# Antibody substitutions against a Beggiatoa acetyltransferase

The target is an acetyltransferase, N-acetylglutamate synthase, from Beggiatoa.

Target sequence: MAFISVAEPDDLSRIQRLLIDCHLPFEDLTPAHLQRFWVVKQGLTCIASIGLEEWGDIGLLRSLAVRFPHRNNDLASELVDMAELYAKDQKLKALYLLTTTAVAFFSKRHYQLITRENFPEVLKQTAEFHSLCPATAVCMWKPL

Starting Fv, numbered sequentially along each chain: VH: QVQLQQWGAGLLKPSETLSLTCGVYGESFRLYIWSWVRQPPGKRLEWIGEILGSIIKDYHPSLKSRVTISLDMSKNQFSLNLTSVTAADTAVYFCARPPDPFDDDKAPWGQGTLVTVSS VL: DIQMTQSPSFVSASVGDRVTITCRASQGIYGPPAWYQQKPGKAPKLVIYATYSLESGVPSRFSGSGSGTEFTLTISSLQPEDFATYYCQHQGGRWSFGQGTKLEIK

Folding the sequences together gives this model.
């Protein structure tokens, strides 16, 4: 069973390597972001991650990644569960995300489609929405 | 197991409308990206477009003025219409569901439909 | 849009050979690439998704790798059923396919 932990500042380069290898945006990450990152490590390697950006009473999930050969529904699901539990504990009202490839995964976890027009204005300022994800990325959300 | 089956007319005259339907069998119809792809004889696969629920449709820019992809949730079907066809639209047409990196659902393709536009 | 360029366009190889097919994207991509096998008269069959994940039922002799703009499909020991045309695909938005690599028996 994999152990999920909160990322430490020293994990930045390891998380960036994971995101690069998973073909995900990584250029905007700072040590401050890592306070809301959860990771799974195997030795000195980060094999899975998820991040959360808190914006008032809502959150943006980001950087969900799982390294081969560790891909299965269990790690990604456990990471989303961790982020959701944290968000509920922090009294966030909803989680939002952008994805190009994981629509079915998030839909099974009860995330719903939302148009880019209806995406919360405060989240449109994020690097994920503004520049890092393709304009064709699908927007999804879930009330908490 | 999930299967995609396609149907529609395979022989068209120039200026007619290509109309193909893809039925989804062996699973409940759920929120997935559903795609159409074509392959002209001897050439590479060419993405036509996709549909996701009632909200999102996206089409290849070279085709967007002529293409419509539609979804019928009650019949577990999605469809392709391509208007004003020419000989350049002759191809094998496929429907497909893309894979998801965090979900082990199958990523099936339809059996293919050869569409020939006569001169 | 992203353009995918495969090399080589054609490989002549024997059963048991190791074969590597390369795909180059016209710019850096976000979203994982895939690889498909297609035999004449058949629909493409997914082999590798998310850069290096094997589709269910695909033999372990197939592997994928790559980062940035370069991606590879490797078959470590060719079998008779592996002779086909192979396509790389970018999936991170609008799909783009490589022009294909035809793998024929020597």
């Amino acid at each position: 069973m994999a152990f999920i932990s909160v990322a430490e500042p020293d994990d930045l380069s390891r998380i960036q390597r994971l995101l690069i290898d998973c073909h995900l945006p990584f250029e905007d990450l700072t040590p401050a972001h890592l306070q809301r990152f959860w990771v799974v490590k195997q030795g000195l390697t980060c094999i899975a991650s998820i991040g959360l950006e808190e914006w008032g009473d809502i959150g943006l999930l980001r950087s969900l990644a799982v390294r081969f050969p560790h891909r299965n529904n269990d790690l990604a699901s456990e990471l989303v569960d961790m982020a959701e539990l944290y968000a509920k504990d922090q009294k966030l009202k909803a989680l939002y995300l952008l994805t190009t490839t994981a629509v079915a995964f998030f839909s099974k976890r009860h995330y719903q489609l939302i148009t880019r027009e209806n995406f919360p204005e405060v989240l449109k300022q994020t690097a994920e929405f503004h520049s890092l994800c393709p304009a064709t990325a699908v927007c999804m959300w879930k009330p908490l | 197991q999930v299967q995609l089956q396609q149907w529609g007319a395979g022989l068209l005259k120039p200026s007619e409308t290509l109309s193909l339907t893809c039925g989804v069998y062996g699973e409940s119809f759920r929120l997935y990206i559903w795609s159409w792809v074509r392959q002209p004889p001897g050439k590479r696969l060419e993405w036509i477009g996709e549909i996701l629920g009632s909200i999102i449709k996206d089409y290849h820019p070279s085709l967007k003025s002529r293409v419509t992809i539609s979804l019928d949730m009650s019949k577990n079907q999605f469809s392709l219409n391509l208007t004003s066809v020419t000989a350049a639209d002759t191809a094998v047409y496929f429907c497909a569901r893309p894979p998801d990196p965090f979900d082990d659902d199958k990523a099936p393709w339809g059996q293919g439909t050869l569409v020939t536009v006569s001169s | 849009d992203i353009q995918m360029t495969q090399s080589p366009s054609f490989v002549s190889a024997s059963v048991g050979d190791r074969v590597t097919i390369t795909c180059r994207a016209s710019q850096g991509i976000y979203g994982p690439p895939a690889w498909y096998q297609q035999k004449p008269g058949k629909a493409p069959k997914l082999v590798i998704y998310a850069t290096y994940s094997l589709e269910s039922g695909v033999p372990s002799r197939f592997s994928g790798s790559g980062s940035g703009t370069e991606f590879t499909l490797t078959i470590s020991s060719l079998q008779p059923e592996d002779f086909a045309t192979y396509y790389c695909q970018h999936q991170g938005g609008r799909w783009s396919f490589g022009q294909g690599t035809k793998l024929e028996i020597k």

All structures and outcomes here are computed predictions, not experimental measurements.

## VL S53Y

What does tyrosine offer at this CDR-L2 position?

Result: The calculation has no preference, so the starting design remains the incumbent. VL Ser53 only grazes target Phe68 and Arg71, whereas tyrosine rests against both and hydrogen-bonds to the Val66 backbone. VL Tyr49 gains Arg71 and VL Pro33 loses target His23, so gains and losses may cancel.

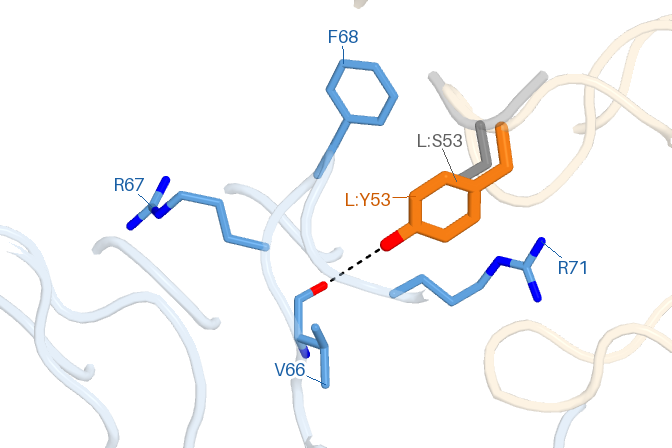
VL S53Y near target Val66, Phe68 and Arg71, with the old side chain gray, the new one orange and the target blue. These views use one predicted model apiece and draw its polar contacts as dashes; only those that persist from model to model count as bonds in the text.

## VH R30E

What follows from reversing a charge in CDR-H1?

Result: The calculation favors the variant, which becomes the incumbent. VH Arg30 lies against target Lys108, putting two positive charges together. Glutamate makes no lasting target contact, so relief of repulsion is a likelier explanation than a new bond.

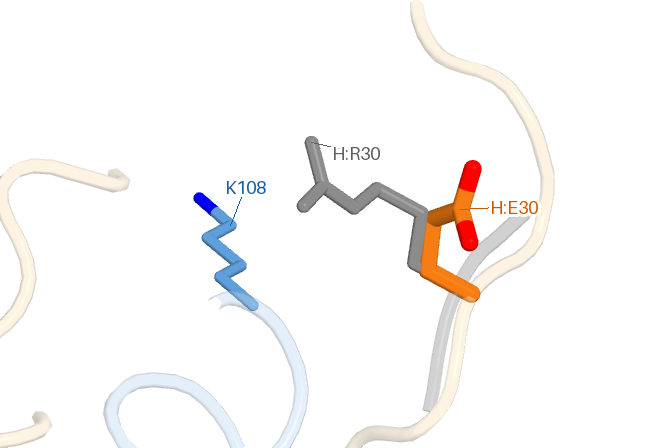
VH R30E beside target Lys108.

## VH L31V and VL S53Y

How does a shorter CDR-H1 side chain combine with the CDR-L2 tyrosine?

Result: The pair is strongly disfavored. VH Leu31 covers target Val103, Ser107 and Leu113, while valine touches Ser107 and Lys108, abandoning both hydrophobic partners. VL Tyr53 trades serine's hydrogen bond to the Pro69 backbone for contact with Phe68 and Pro69. VH Asp103 also loses packing against target Phe105 and Lys108. This variant alone cannot apportion the blame.

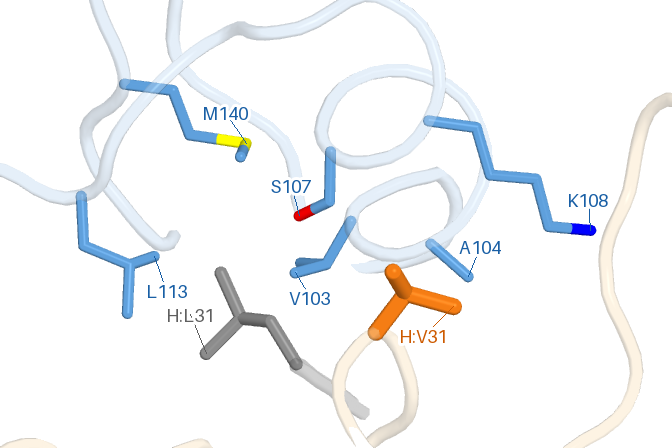
VH L31V among target Val103, Ser107, Lys108 and Leu113.

## VH L31V

What does the valine do by itself?

Result: It is disfavored by the calculation, though less than the pair. Of leucine's partners, only target Ser107 remains. Valine is one carbon shorter and probably cannot reach the nonpolar surface of Val103 and Leu113.

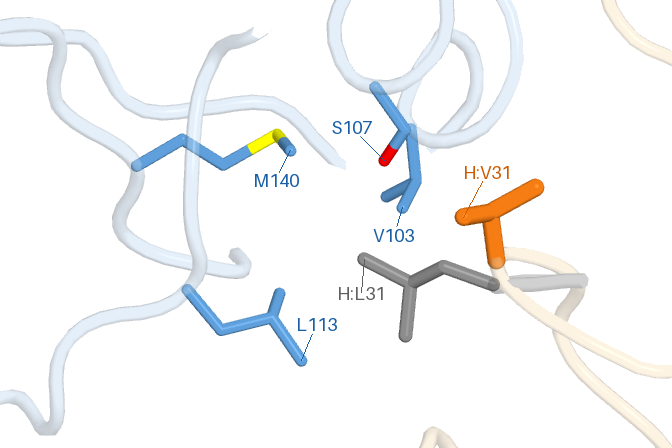
VH L31V facing target Val103, Ser107 and Leu113.

## VH P101I and VL S53Y

What if the tyrosine accompanies a proline replacement in CDR-H3?

Result: This combination is favored and becomes the incumbent. VH Ile101 keeps proline's contact with target Thr101 and adds a hydrogen bond between their backbones, plausibly because isoleucine has the amide hydrogen proline lacks. VH Asp100 gains a bond to the target Val103 backbone, while VH Leu31 loses touch with that residue. VL Tyr53 gives up serine's Pro69 bond and lies against Phe68 and Arg71. Neither substitution is isolated on this background, so they share the credit.

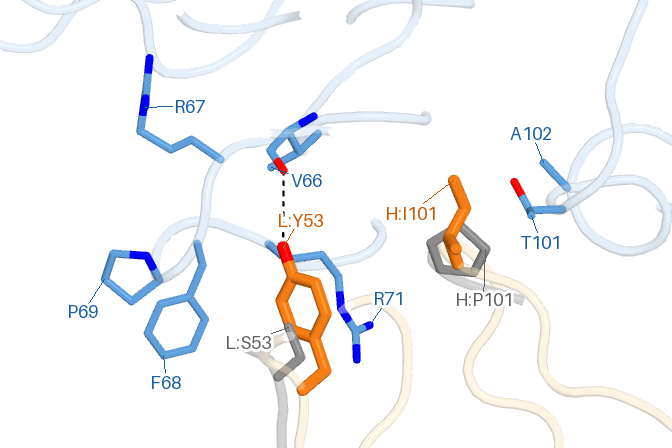
VL S53Y and VH P101I with target Phe68, Pro69, Arg71 and Thr101.

## VH L52V

How does CDR-H2 respond to a smaller hydrophobic residue?

Result: Valine is favored and carried forward in the new incumbent. VH Leu52 touches target Val103, Leu113 and Val138, and valine keeps only Leu113. However, VH Ile33 now meets Val103 and VL Arg94 meets Thr136. The smaller side chain may let its neighbors settle against the target.

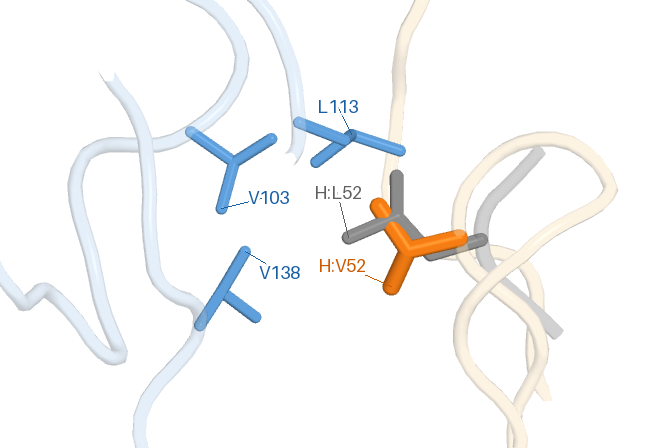
VH L52V opposite target Val103, Leu113 and Val138.

## VH L31V revisited

How does this CDR-H1 substitution fare on the present incumbent?

Result: The calculation is indifferent, and VH Leu31 stays. Both side chains now touch target Ser107 and Leu113. Leucine's length apparently matters only when it buys additional hydrophobic contact.

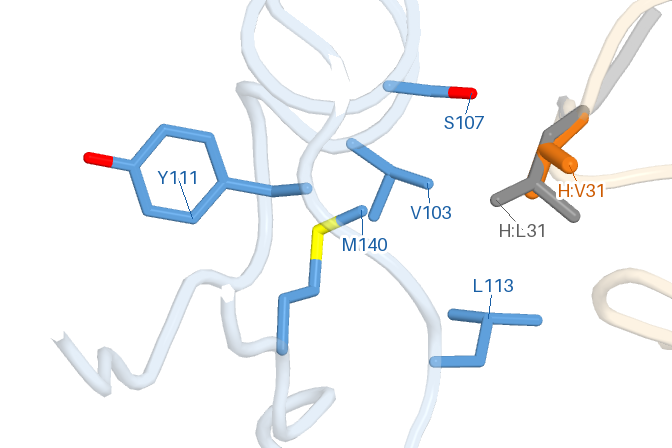
VH L31V beside target Ser107 and Leu113.

## VH D58N

What comes of exchanging a CDR-H2 acid for its amide?

Result: The variant is neither favored nor disfavored, and is set aside. Aspartate hardly reaches target Thr136, while asparagine contacts it and hydrogen-bonds to its backbone. Perhaps offsetting this, VL Arg94 loses Thr136 and VH Asp104 loses its salt bridge to target Arg71.

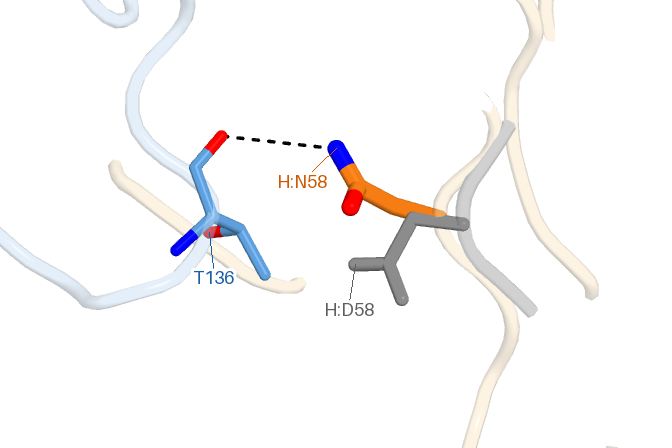
VH D58N next to target Thr136.

## VH I33L and VL Y52F

What is the effect of conservative substitutions in CDR-H1 and CDR-L2?

Result: Together they are disfavored by the calculation. Leucine at VH 33 loses isoleucine's contact with target Val103, while phenylalanine at VL 52 meets Phe68 just as tyrosine does. The VH Asp104 salt bridge to Arg71 also disappears. Lost hydrophobic packing is a plausible cause, but neither substitution is tested separately.

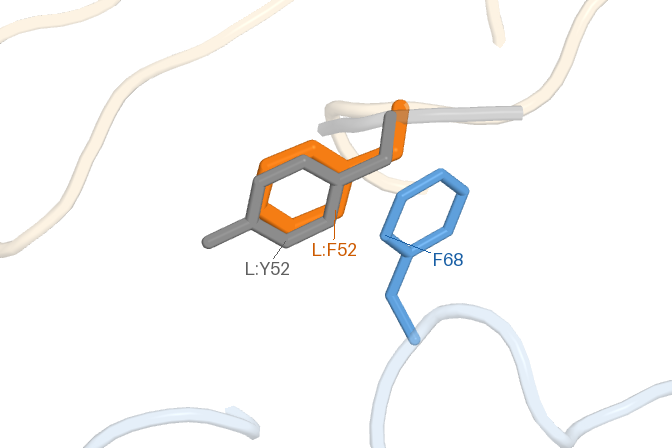
VL Y52F against target Phe68.

## VL G31A

What does an added methyl group do in CDR-L1?

Result: The calculation rates it level with the incumbent, which stays. Glycine's backbone hydrogen-bonds to that of target His23, whereas alanine only brushes His23, Thr100 and Thr101. VL Tyr30 also loses Pro25 and Cys133. The contacts do not explain why these losses cost so little.

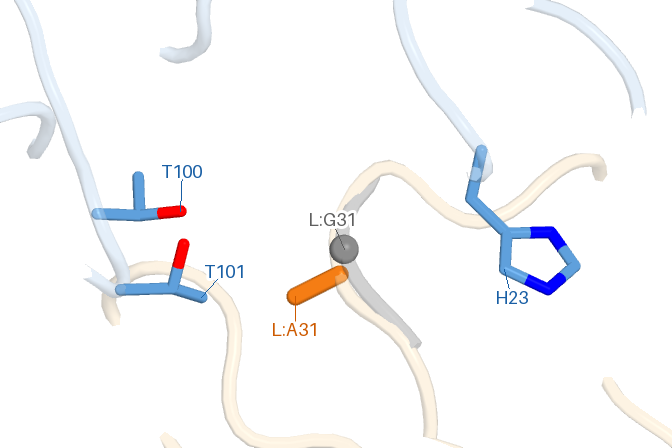
VL G31A near target His23, Thr100 and Thr101.

## VH E30R and VL Y30F

What happens when the CDR-H1 arginine returns and a CDR-L1 tyrosine loses its hydroxyl?

Result: No preference emerges, so neither is kept. VH Arg30 touches target Lys108 again, where glutamate has no steady partner. VL Phe30 retains tyrosine's contacts with Pro25, Thr100, Cys133 and Pro134 and adds Leu24, suggesting that the ring does the work. That gain might mask a cost of arginine, or the charge may matter less on this background.

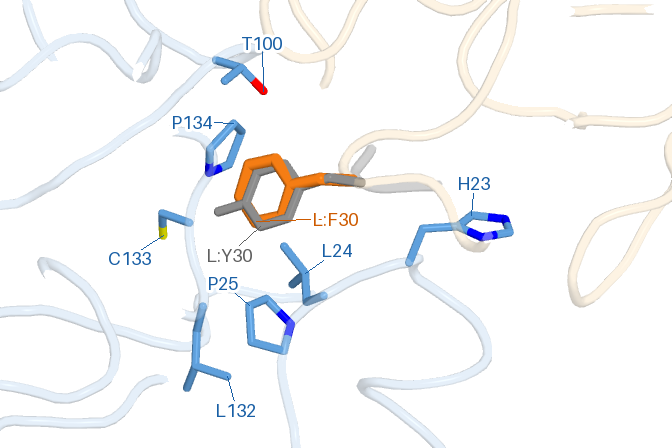
VL Y30F among target Leu24, Pro25, Thr100, Cys133 and Pro134.

## VH I101W and VH F102W

How do adjacent tryptophans fare in CDR-H3?

Result: The calculation disfavors them heavily. VH Trp101 still touches target Thr101 but loses isoleucine's backbone hydrogen bonds with Thr101 and Arg71. VH Trp102 keeps phenylalanine's pocket of Leu64, Val66, Ala76, Ala102 and Phe105, adding Ala65. Nearby, VH Asp100 loses its bond to the Val103 backbone. The combined bulk probably displaces the loop, though either ring could be responsible.

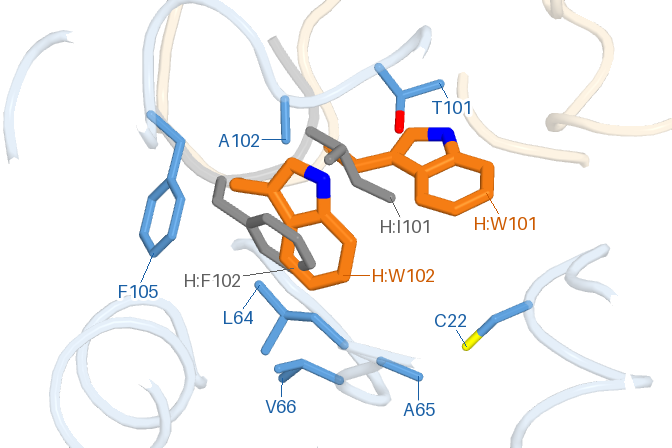
VH I101W and F102W with target Leu64, Val66, Thr101, Ala102 and Phe105.

## VH V52A and VH D103L

What if CDR-H2 shrinks further while a CDR-H3 acid turns hydrophobic?

Result: The pair ties with the incumbent and is not adopted. Unlike valine, VH Ala52 scarcely reaches target Leu113. VH Leu103 keeps aspartate's packing on Ala104, Phe105 and Lys108 but forfeits the Lys108 salt bridge. Its backbone takes over the Arg71 bond from VH Ile101, and VH Tyr32 now hydrogen-bonds to Lys108, which may compensate.

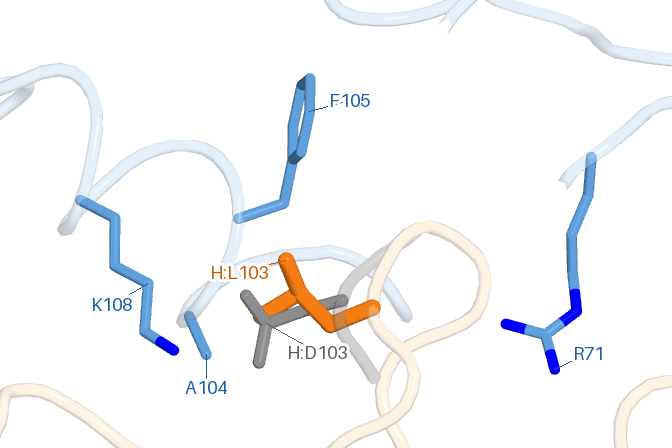
VH D103L with target Arg71, Ala104, Phe105 and Lys108.

## VL T51M

What does a longer, flexible side chain find in CDR-L2?

Result: The calculation favors neither residue, and threonine stays. It skims target His23, and methionine merely skims both His23 and Asp21, while VL Ile29 loses His23. The extra length seems to find no pocket.

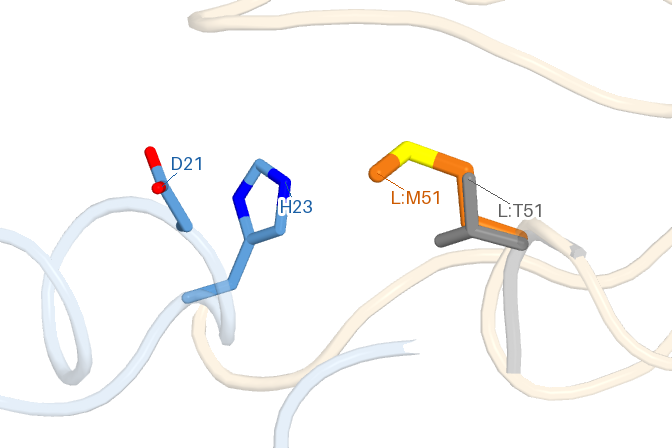
VL T51M near target Asp21 and His23.

## VH I56P

What does proline do at this CDR-H2 position?

Result: The calculated outcome is essentially unchanged, and the incumbent stands. Proline loses isoleucine's contact with target Leu113, and VL Ile29 loses His23, but VH Leu31 regains Val103, possibly balancing the account.

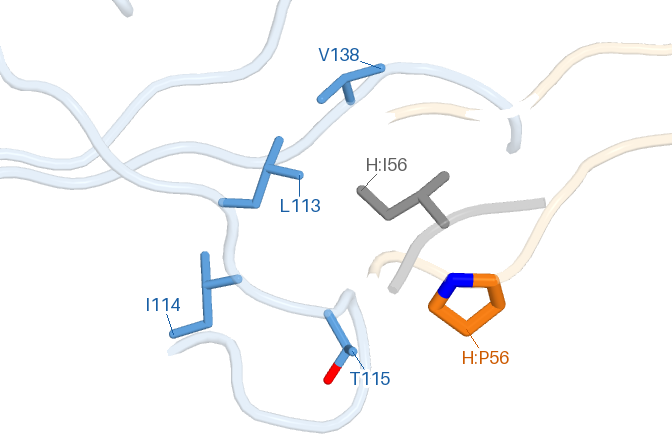
VH I56P near target Leu113 and Val138.

## What the predictions favor

The best design carries VH R30E, L52V and P101I with VL S53Y. The calculation strongly favors it over the start and predicts its interface confidently.

Final sequence: VH: QVQLQQWGAGLLKPSETLSLTCGVYGESFELYIWSWVRQPPGKRLEWIGEIVGSIIKDYHPSLKSRVTISLDMSKNQFSLNLTSVTAADTAVYFCARPPDIFDDDKAPWGQGTLVTVSS VL: DIQMTQSPSFVSASVGDRVTITCRASQGIYGPPAWYQQKPGKAPKLVIYATYYLESGVPSRFSGSGSGTEFTLTISSLQPEDFATYYCQHQGGRWSFGQGTKLEIK

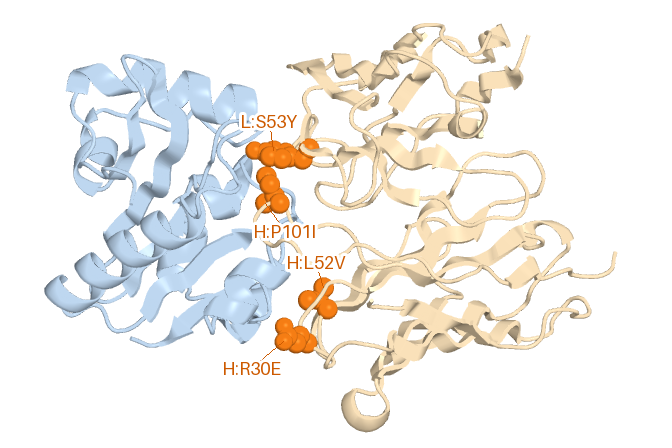
The final complex, with the target pale blue, the binder pale orange and the side chains that differ from the start as orange spheres.

The predictions favor an interface centered on CDR-H3. VH Phe102 fills a hydrophobic pocket, Asp100 hydrogen-bonds to the backbone of target residues 103 to 105, and Ile101 offers its backbone to target Thr101. VH Asp103 and Asp105 pair with target Lys108 and VH Asp104 with Arg71, although individual salt bridges appear replaceable.

Around this core, the favored design places aliphatic side chains, VH Leu31, Ile33 and Val52, over target Val103 and Leu113. Aromatic rings at VL 49, 52 and 53 cover target Phe68 and Arg71, and another at VL 30 spans Pro25 to Pro134.

The calculations argue against paired tryptophans at VH 101 and 102, against combining VH I33L with VL Y52F, and against shortening VH 31 where that costs hydrophobic contact. More tentatively, they discourage a positive charge at VH 30, beside target Lys108.